# Mutating a minibinder against a DUF3806 protein

The target is a DUF3806 domain-containing protein from Micrococcales.

Target sequence: MGILQRWRRRDDDGDHGEVAGRPVDDADLEHVEEVAARPLTGEEEARLESYRLRYAKHDIDPADLASIARAWSAALGRDDEAEAAEVVTVVATAVGDHLVGTGYRWVVSTDPFGTDLAVEPPRRGVPVVVRTLVAVRWMQREQGWIENVVGHLARAARR

Starting binder: MKYTKEEILEIFKERKKFLDKIEGPSDFSQAYAIKKLLEAAEKAEEADDDKKLRSILALMEIIEQ

Folding the sequences together gives this model.
């Protein structure tokens, strides 16, 4: 859903603001910017499980960061943009599952740009939108990040 | 195929306007990812790399579901 939809005005004949209630002050809205997290629905859990079924194709064991790193390196070596959605999704799911093993939990995170699966640390902290993490690194063709970044996130969960 | 190059560039322009209104996003948020993808889109446009522009839009669609 694009930014345009948030700004679209209906300047045809329609009236709005007919809600019988108090007007919303601009000052009250200035601090609406936030990240919201919620539990997965059953459908979202099934979708996550469908991603996990792809681990075998990529020789991924989410408990083993080296296996995730090998799948990543192989995908970069193929350098096939048609694989982007598959690689980003499978690697992100594996990183998320690895972090859950260290104390994170799966949630659905919403911010101004959208809603996606994320893993939330066990204490106060920002949910990690795992496809975001991976997609940026796919675009950059970054190698060698998985054990370092994921290890850092796992240590942060323990404090 | 779904979008012309001009439509893709317009989508990036609108996302940039929205992103410019947000103060420094977290490294792990969708806003941060959009910021990095838009930076890459600027370079792809300068290089006249249509395949790269389409790849960037596809990645944005993946993370914005």
């Amino acid at each position: 859903m694009g930014i345009l939809q948030r700004w679209r005005r209906r300047d045809d004949d329609g009236d709005h603001g007919e809600v019988a209630g108090r007007p919303v002050d601009d000052a009250d809205l200035e601090h609406v910017e936030e990240v919201a997290a919620r539990p997965l629905t059953g459908e979202e859990e099934a979708r996550l499980e469908s991603y996990r079924l792809r681990y075998a194709k990529h020789d991924i064991d989410p408990a083993d960061l080296a296996s995730i790193a090998r799948a990543w390196s192989a995908a970069l070596g193929r350098d096939d943009e048609a694989e982007a959605a598959e690689v980003v999704t499978v690697v992100a799911t594996a990183v998320g599952d690895h972090l859950v093993g260290t104390g994170y939990r799966w949630v659905v995170s919403t911010d101004p740009f959208g809603t996606d699966l994320a893993v939330e640390p066990p204490r106060r902290g920002v949910p990690v939108v795992v496809r975001t993490l991976v997609a940026v690194r796919w675009m950059q063709r970054e190698q060698g990040w998985i054990e370092n970044v994921v290890g850092h996130l796992a240590r942060a969960a323990r404090r | 195929m779904k979008y012309t190059k001009e439509e893709i560039l317009e989508i990036f322009k609108e996302r940039k306007k929205f992103l410019d209104k947000i103060e420094g996003p977290s490294d792990f948020s969708q806003a941060y990812a959009i910021k990095k993808l838009l930076e890459a889109a600027e370079k792809a446009e300068e290089a006249d790399d249509d395949k790269k522009l389409r790849s960037i839009l596809a990645l944005m669609e993946i993370i914005e579901q």

All structures and effects described here come from computer prediction, and none has been confirmed by experiment.

## The central helix and its surroundings

The first design changes the binder's G to P at position 24 and Q to Y at position 30. G24 has no lasting target contact, while Q30 packs against and hydrogen-bonds with target D111 and G114. Predicted binding is much stronger, and this design becomes the reference, the best so far, on which further mutations are made. The binder shifts, and Y30 keeps a backbone bond to target D111 while lying across F113, G114, D116 and T132. Its broad ring may fill this surface better, although P24, still without contacts, could help by stiffening the loop.

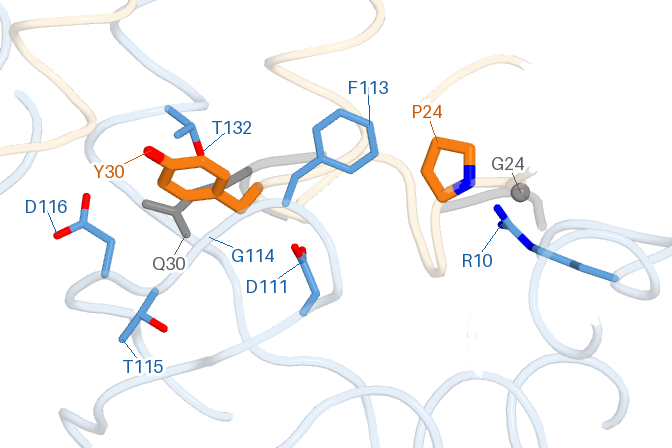
Q30Y and G24P near target D111, F113, D116 and T132, with the old binder laid onto the new pose (old side chains gray, new ones orange, target residues blue). Here and below, any dashes link polar atoms that lie close in one sampled model; the text counts only contacts that most of the models share.

Next come F to E at position 18, I to V at 22, Y to K at 30 and A to G at 31. All four original residues touch target F113, and Y30 and A31 also make backbone bonds to target D111. The design is predicted to bind more weakly. V22 and K30 still reach target F113, but E18 loses contact, G31 only grazes it, and both backbone bonds disappear. Thinner cover over this aromatic ring is a plausible cause.

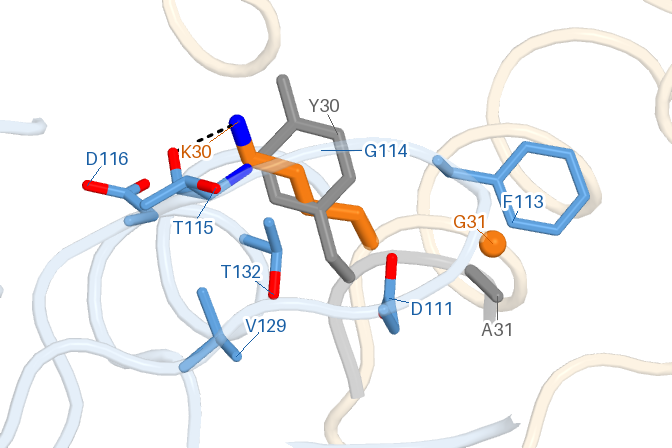
Y30K and A31G beside target D111, F113 and D116.

Another design changes E to W at position 23, S to Y at 55 and I to E at 63. E23 has no regular partner, S55 hydrogen-bonds to target E81, and I63 packs on target T132 with a backbone bond to R131. The combination is predicted to destabilize the complex severely. No reliable binding arrangement emerges, so any cause, such as a charge replacing the nonpolar I63, is conjecture.

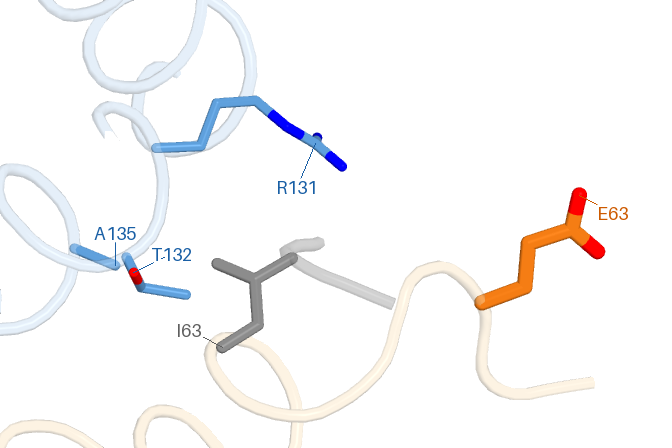
I63E near target R131, T132 and A135, laid onto the reference pose.

Y to R at position 30 and A to I at 31 alter the pair beside target D111 and F113, while I to Q at 62 replaces a residue resting on target A84, A85 and V88. Predicted binding is far weaker, and the binder cannot be placed with confidence. A branched side chain may crowd position 31, and glutamine probably suits the nonpolar patch poorly.

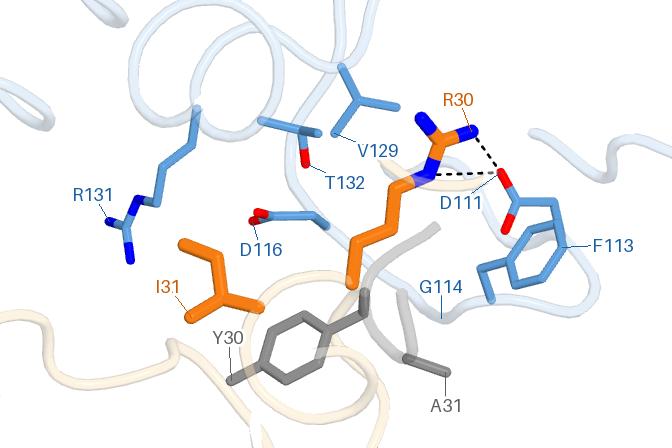
Y30R and A31I with target D111, F113 and T132.

The following design has I to R at position 22, P to E at 24 and L to W at 59. I22 touches target F113, P24 is free, and L59 sits against target A135, W138 and M139. These mutations are predicted to be very damaging. With no trustworthy pose, we can only suspect that tryptophan fits the leucine site badly or that the loop is disturbed.

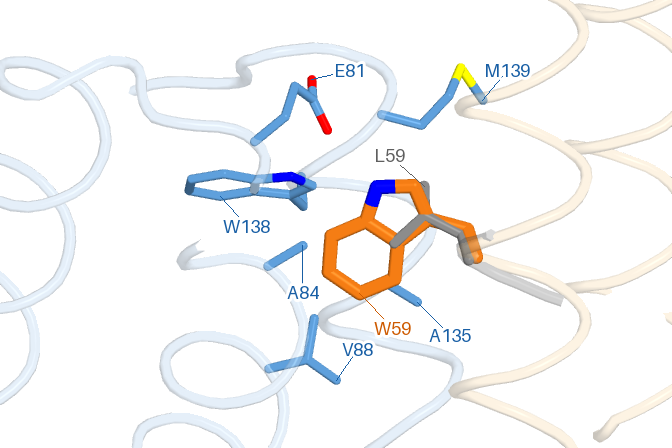
L59W near target A135, W138 and M139, laid onto the reference pose.

Within the binder's loop, P to Y at position 25 and D to Q at 27 replace a residue touching target V35 and one with no stable contact. The pair is predicted to be harmful. In a shifted pose, Y25 only brushes target E34, while Q27 hydrogen-bonds to target P23, D28 and R137. These new bonds may not repay the loss of proline's packing and rigidity.

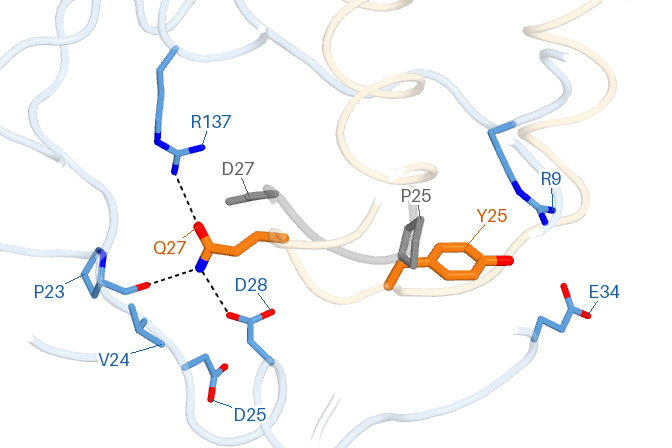
D27Q and P25Y among target P23, D28, E34 and R137.

Now the binder receives E to H at position 23, P to L at 25, A to E at 31 and A to R at 33. E23 is unengaged, P25 meets target V35, and the alanines lie against target F113 and T132, respectively. The design is predicted to bind much more weakly and has no dependable pose. Long charged side chains may not fit where the alanines approach the target.

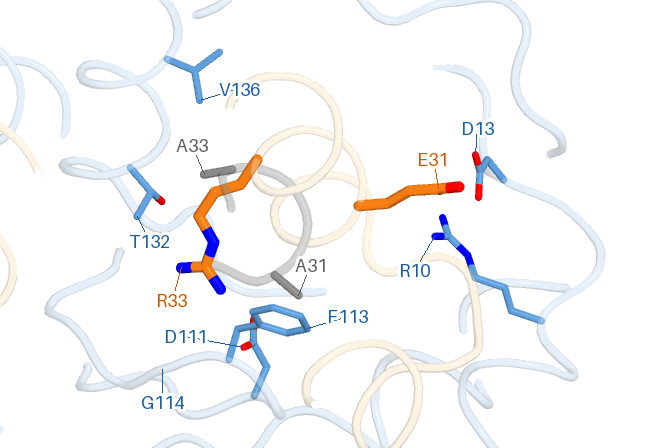
A33R and A31E near target D111, F113 and T132, laid onto the reference pose.

## The loop along target V126 to V129

S to H at position 26 is paired with F to Y at 28. S26 touches target V126, and F28 packs on target V128, L133 and L153 while its backbone bonds to that of V129. Predicted binding is stronger, making this the new reference. Both replacements keep the same partners, so the contacts do not explain the gain.

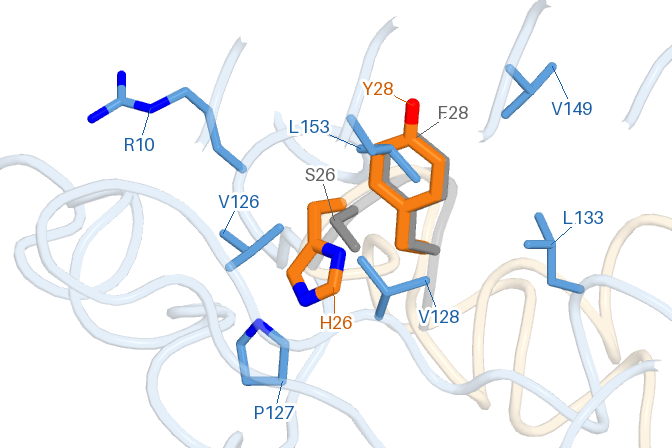
F28Y and S26H beside target V126, V128, L133 and L153.

On that background come F to K at position 18, D to N at 20, H to P at 26 and K to E at 36. F18 packs on target P112 and F113, D20 has no steady partner, H26 touches target V126, and K36 touches target V136. The set is predicted to be advantageous and is carried forward. As the pose shifts, K18 keeps its packing, reaches target I3 and hydrogen-bonds to the backbone of target P112. P26 adds target V35, while the partners at positions 20 and 36 are unchanged. Lysine's ability both to pack and to donate a hydrogen bond may help, as may a stiffer loop.

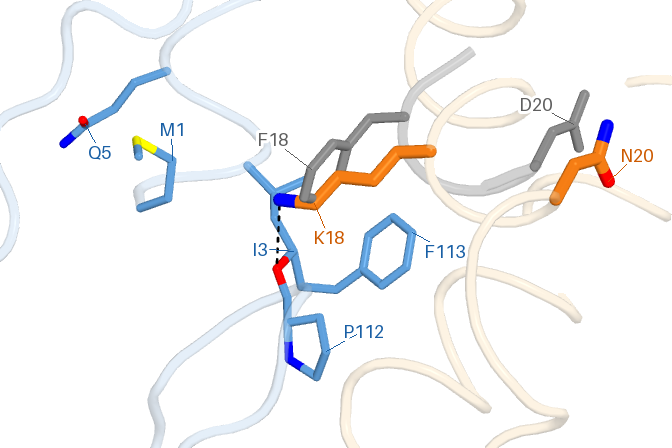
F18K and D20N near target I3, P112 and F113.

## The helix faces

The next mutations are R to L at position 15, A to G at 40 and E to R at 64. R15 hardly reaches target I3 and F113, A40 packs on target M139, and E64 just grazes target R131. Together they are predicted to stabilize the complex, and the reference is updated. L15 packs on target L4, W7 and F113, and R64 lies against target W7 and bonds to its backbone, while G40 almost loses M139. Binder Y3, E7 and E10 also pick up target W7 or I3. The gain plausibly comes from burying the nonpolar face of the target's N-terminal helix.

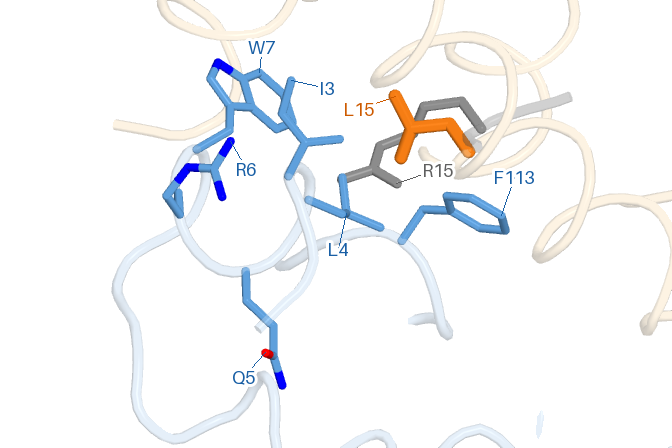
R15L among target I3, L4, W7 and F113.

A further design changes Y to H at position 3, A to L at 31, I to L at 56 and L to P at 59. Y3 touches target W7, A31 meets target D111 and F113, and I56 and L59 share target M139. Predicted binding is much weaker. The binder moves, H3 and L56 lose contact, L31 loses the backbone bond to target D111, and P59 gives up target A135 and W138. Proline probably distorts the third helix, though the other losses may matter too.

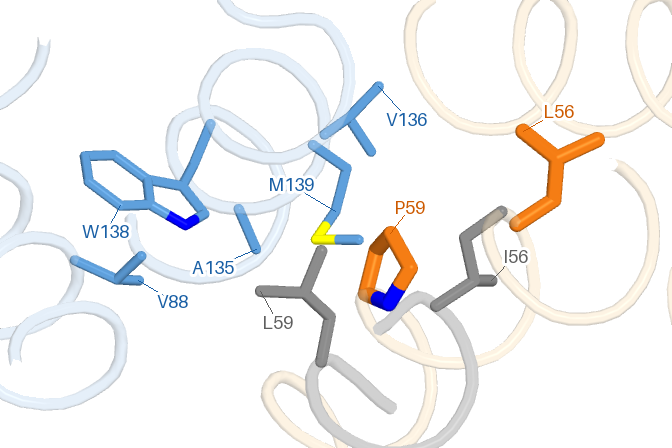
L59P and I56L facing target A135, W138 and M139.

Y to K at position 30 and I to W at 34 replace two neighbors of target F113, and R to D at 64 replaces a partner of target W7. This design is predicted to be strongly damaging. Yet K30 packs widely, W34 reaches target I3 and W7, and D64 forms salt bridges with target R6 and R10. The backbone bond from position 30 to target D111 is lost, however, and the first helix rearranges its contacts, which may outweigh these additions.

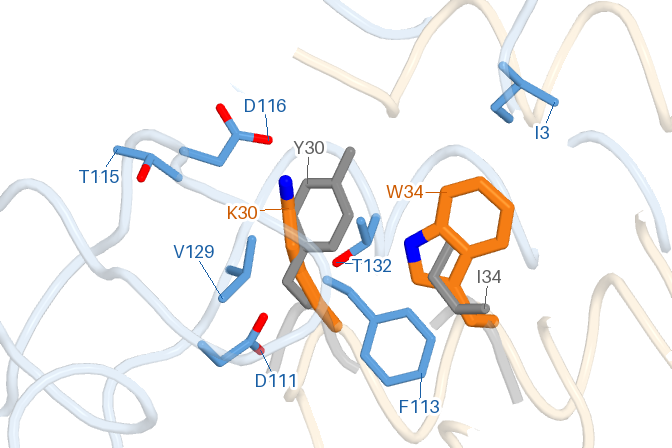
Y30K and I34W near target I3, D111, F113 and T132.

Three conservative mutations follow: I to F at position 34, L to V at 57 and L to I at 59. The originals pack on target F113, W7 and the A135, W138 and M139 patch, respectively. The complex is predicted to be greatly destabilized. F34 adds target W7 and I59 keeps its partners, but V57 and binder Y3 both lose W7. Shape may matter here, since valine and isoleucine branch near the backbone and favor helices less than leucine does.

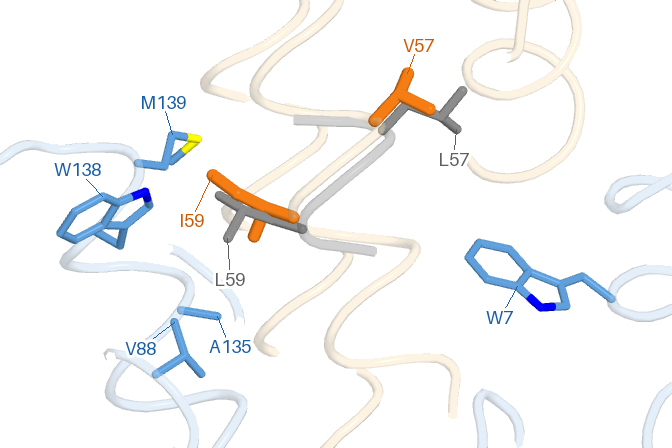
L59I and L57V with target W7, A135, W138 and M139.

Next are K to I at position 21, L to K at 37 and E to Q at 61. K21 has no persistent contact, L37 packs on target V136 and M139, and E61 packs against and hydrogen-bonds to target W7. The set is predicted to be very harmful, and no credible pose remains. Placing a charge on the nonpolar site of L37 is one possible reason.

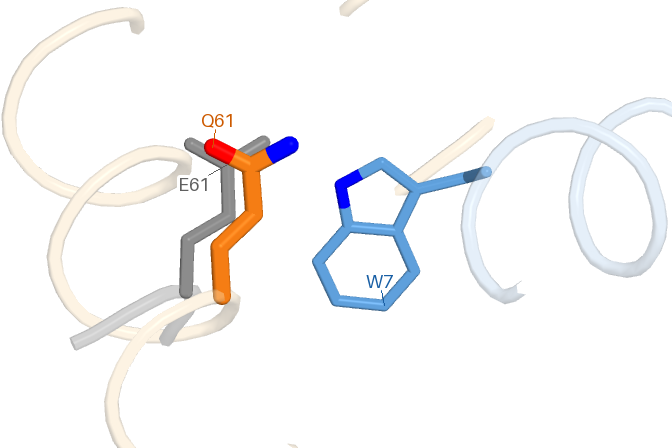
E61Q beside target W7, laid onto the reference pose.

## Around the rim

E to P at position 23 alters a residue without steady contacts, and S to V at 55 alters one that hydrogen-bonds to target E81. The pair is predicted to be tolerated, with no clear gain, so the reference stays. P23 skims target E33 and V55 packs on target E81, suggesting that the hydrogen bond is dispensable.

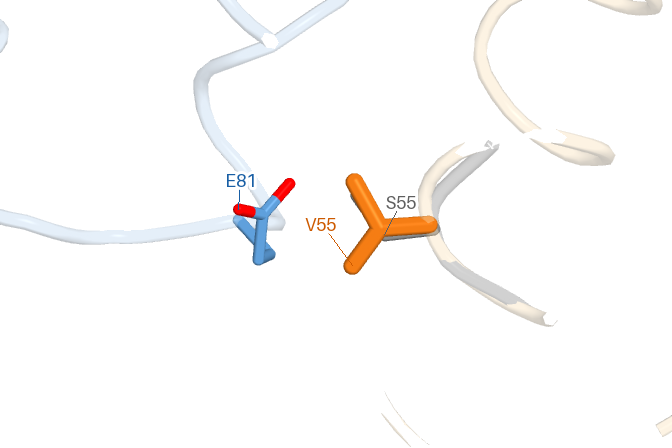
S55V next to target E81.

L to I at position 19 comes with K to L at 52. L19 touches target F113, while K52 packs on target M139 and bonds to its backbone. Predicted binding is essentially unchanged, and the reference is kept. I19 preserves its contact and L52 scarcely reaches target M139, so the lysine's bond probably contributes little.

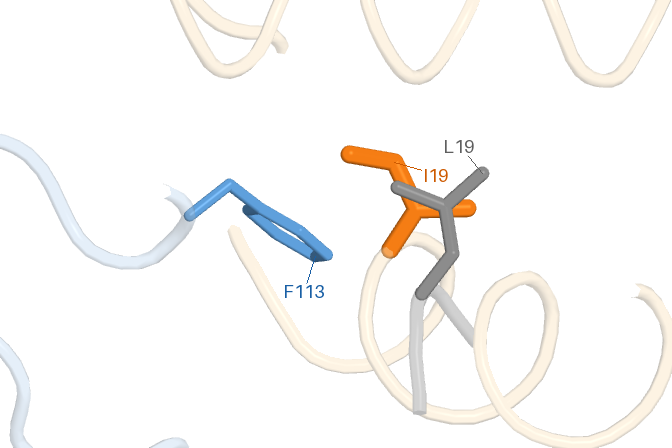
L19I against target F113.

Another combination is E to Q at position 10, K to L at 18, P to I at 26 and Y to R at 28. E10 touches target I3, K18 bonds to target P112, P26 meets target V35 and V126, and Y28 covers target V128, L133 and L153. The design is predicted to bind far more weakly. Q10 loses contact, L18 loses the bond, and I26 loses target V35. R28 keeps its backbone bond to target V129 but leaves L133 and L153, probably because arginine matches that hydrophobic patch poorly.

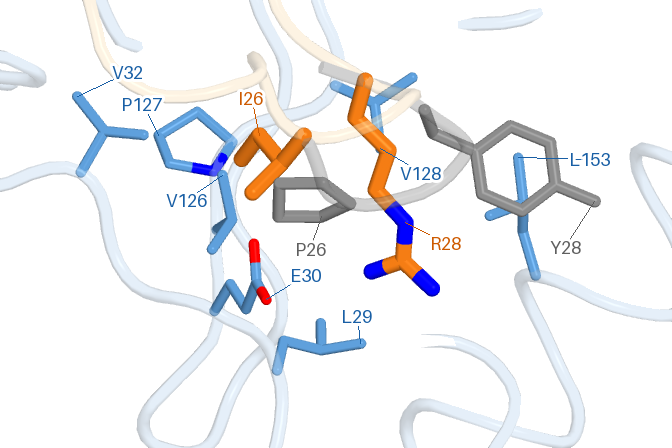
Y28R and P26I near target V126, V128 and L153.

Y to F at position 3 and I to E at 11 change two residues touching target W7, with I11 also on target I3. Predicted binding is weaker. The pose shifts, F3 moves to target G2, and E11 packs on target L4 and forms a salt bridge with R8. That charge pair apparently does not make up for the lost nonpolar packing.

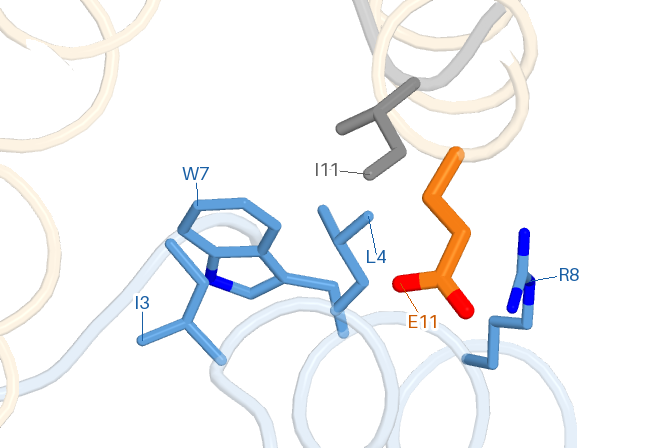
I11E with target I3, L4, W7 and R8.

Y to F at position 28, on target V128, L133 and L153, and R to E at 64, on target W7, restore two starting residues. They are predicted to be harmless but no better, and are not kept. In a shifted pose, F28 adds target V149 and E64 moves to target G2 and I3. Neither the tyrosine hydroxyl nor the arginine therefore seems essential.

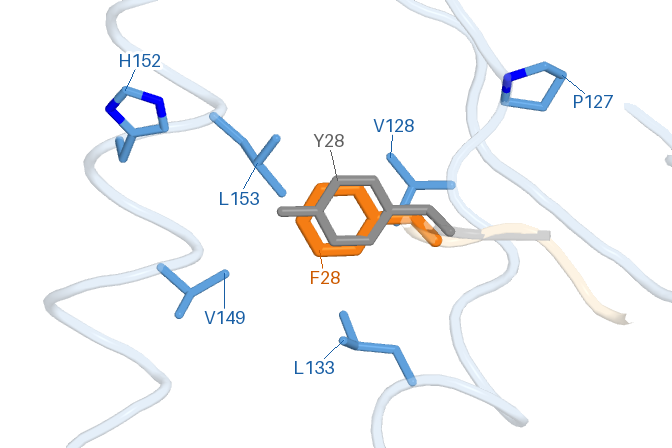
Y28F among target V128, L133, V149 and L153.

## The whole interface

The best design is the reference established by the mutations at positions 15, 40 and 64. It carries L15, K18, N20, P24, P26, Y28, Y30, E36, G40 and R64, and is predicted to bind much more tightly than the start, with a confidently modelled interface.

Final binder: MKYTKEEILEIFKELKKKLNKIEPPPDYSYAYAIKELLEGAEKAEEADDDKKLRSILALMEIIRQ

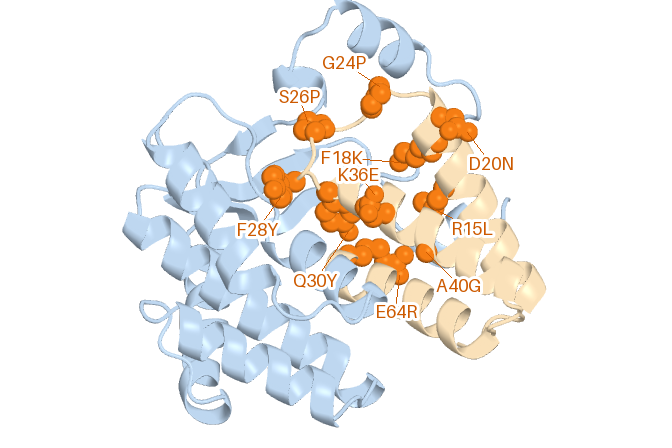
The final complex, with the target pale blue, the binder pale orange and side chains that differ from the start shown as orange spheres.

Because the mutations come in groups, preferences at single positions remain inferences. The predictions favor surrounding target F113 with nonpolar side chains at binder positions 15, 19, 22 and 34, alongside tyrosine at 30 and alanine at 31, whose backbones bond to target D111. They favor an aromatic ring, F or Y, at 28 for target V128, L133 and L153, with prolines at 24 to 26 before it. Binder L37, L59 and I62 suit the nonpolar surface around target M139 and A85, while binder I11, L15 and L57 suit the target's N-terminal helix around W7.

Positions 19, 23, 52, 55 and 64 appear to allow some variation. The predictions argue against putting charges on the hydrophobic patches, replacing A31 or L59, enlarging I34, and trading close packing for extra hydrogen bonds or salt bridges.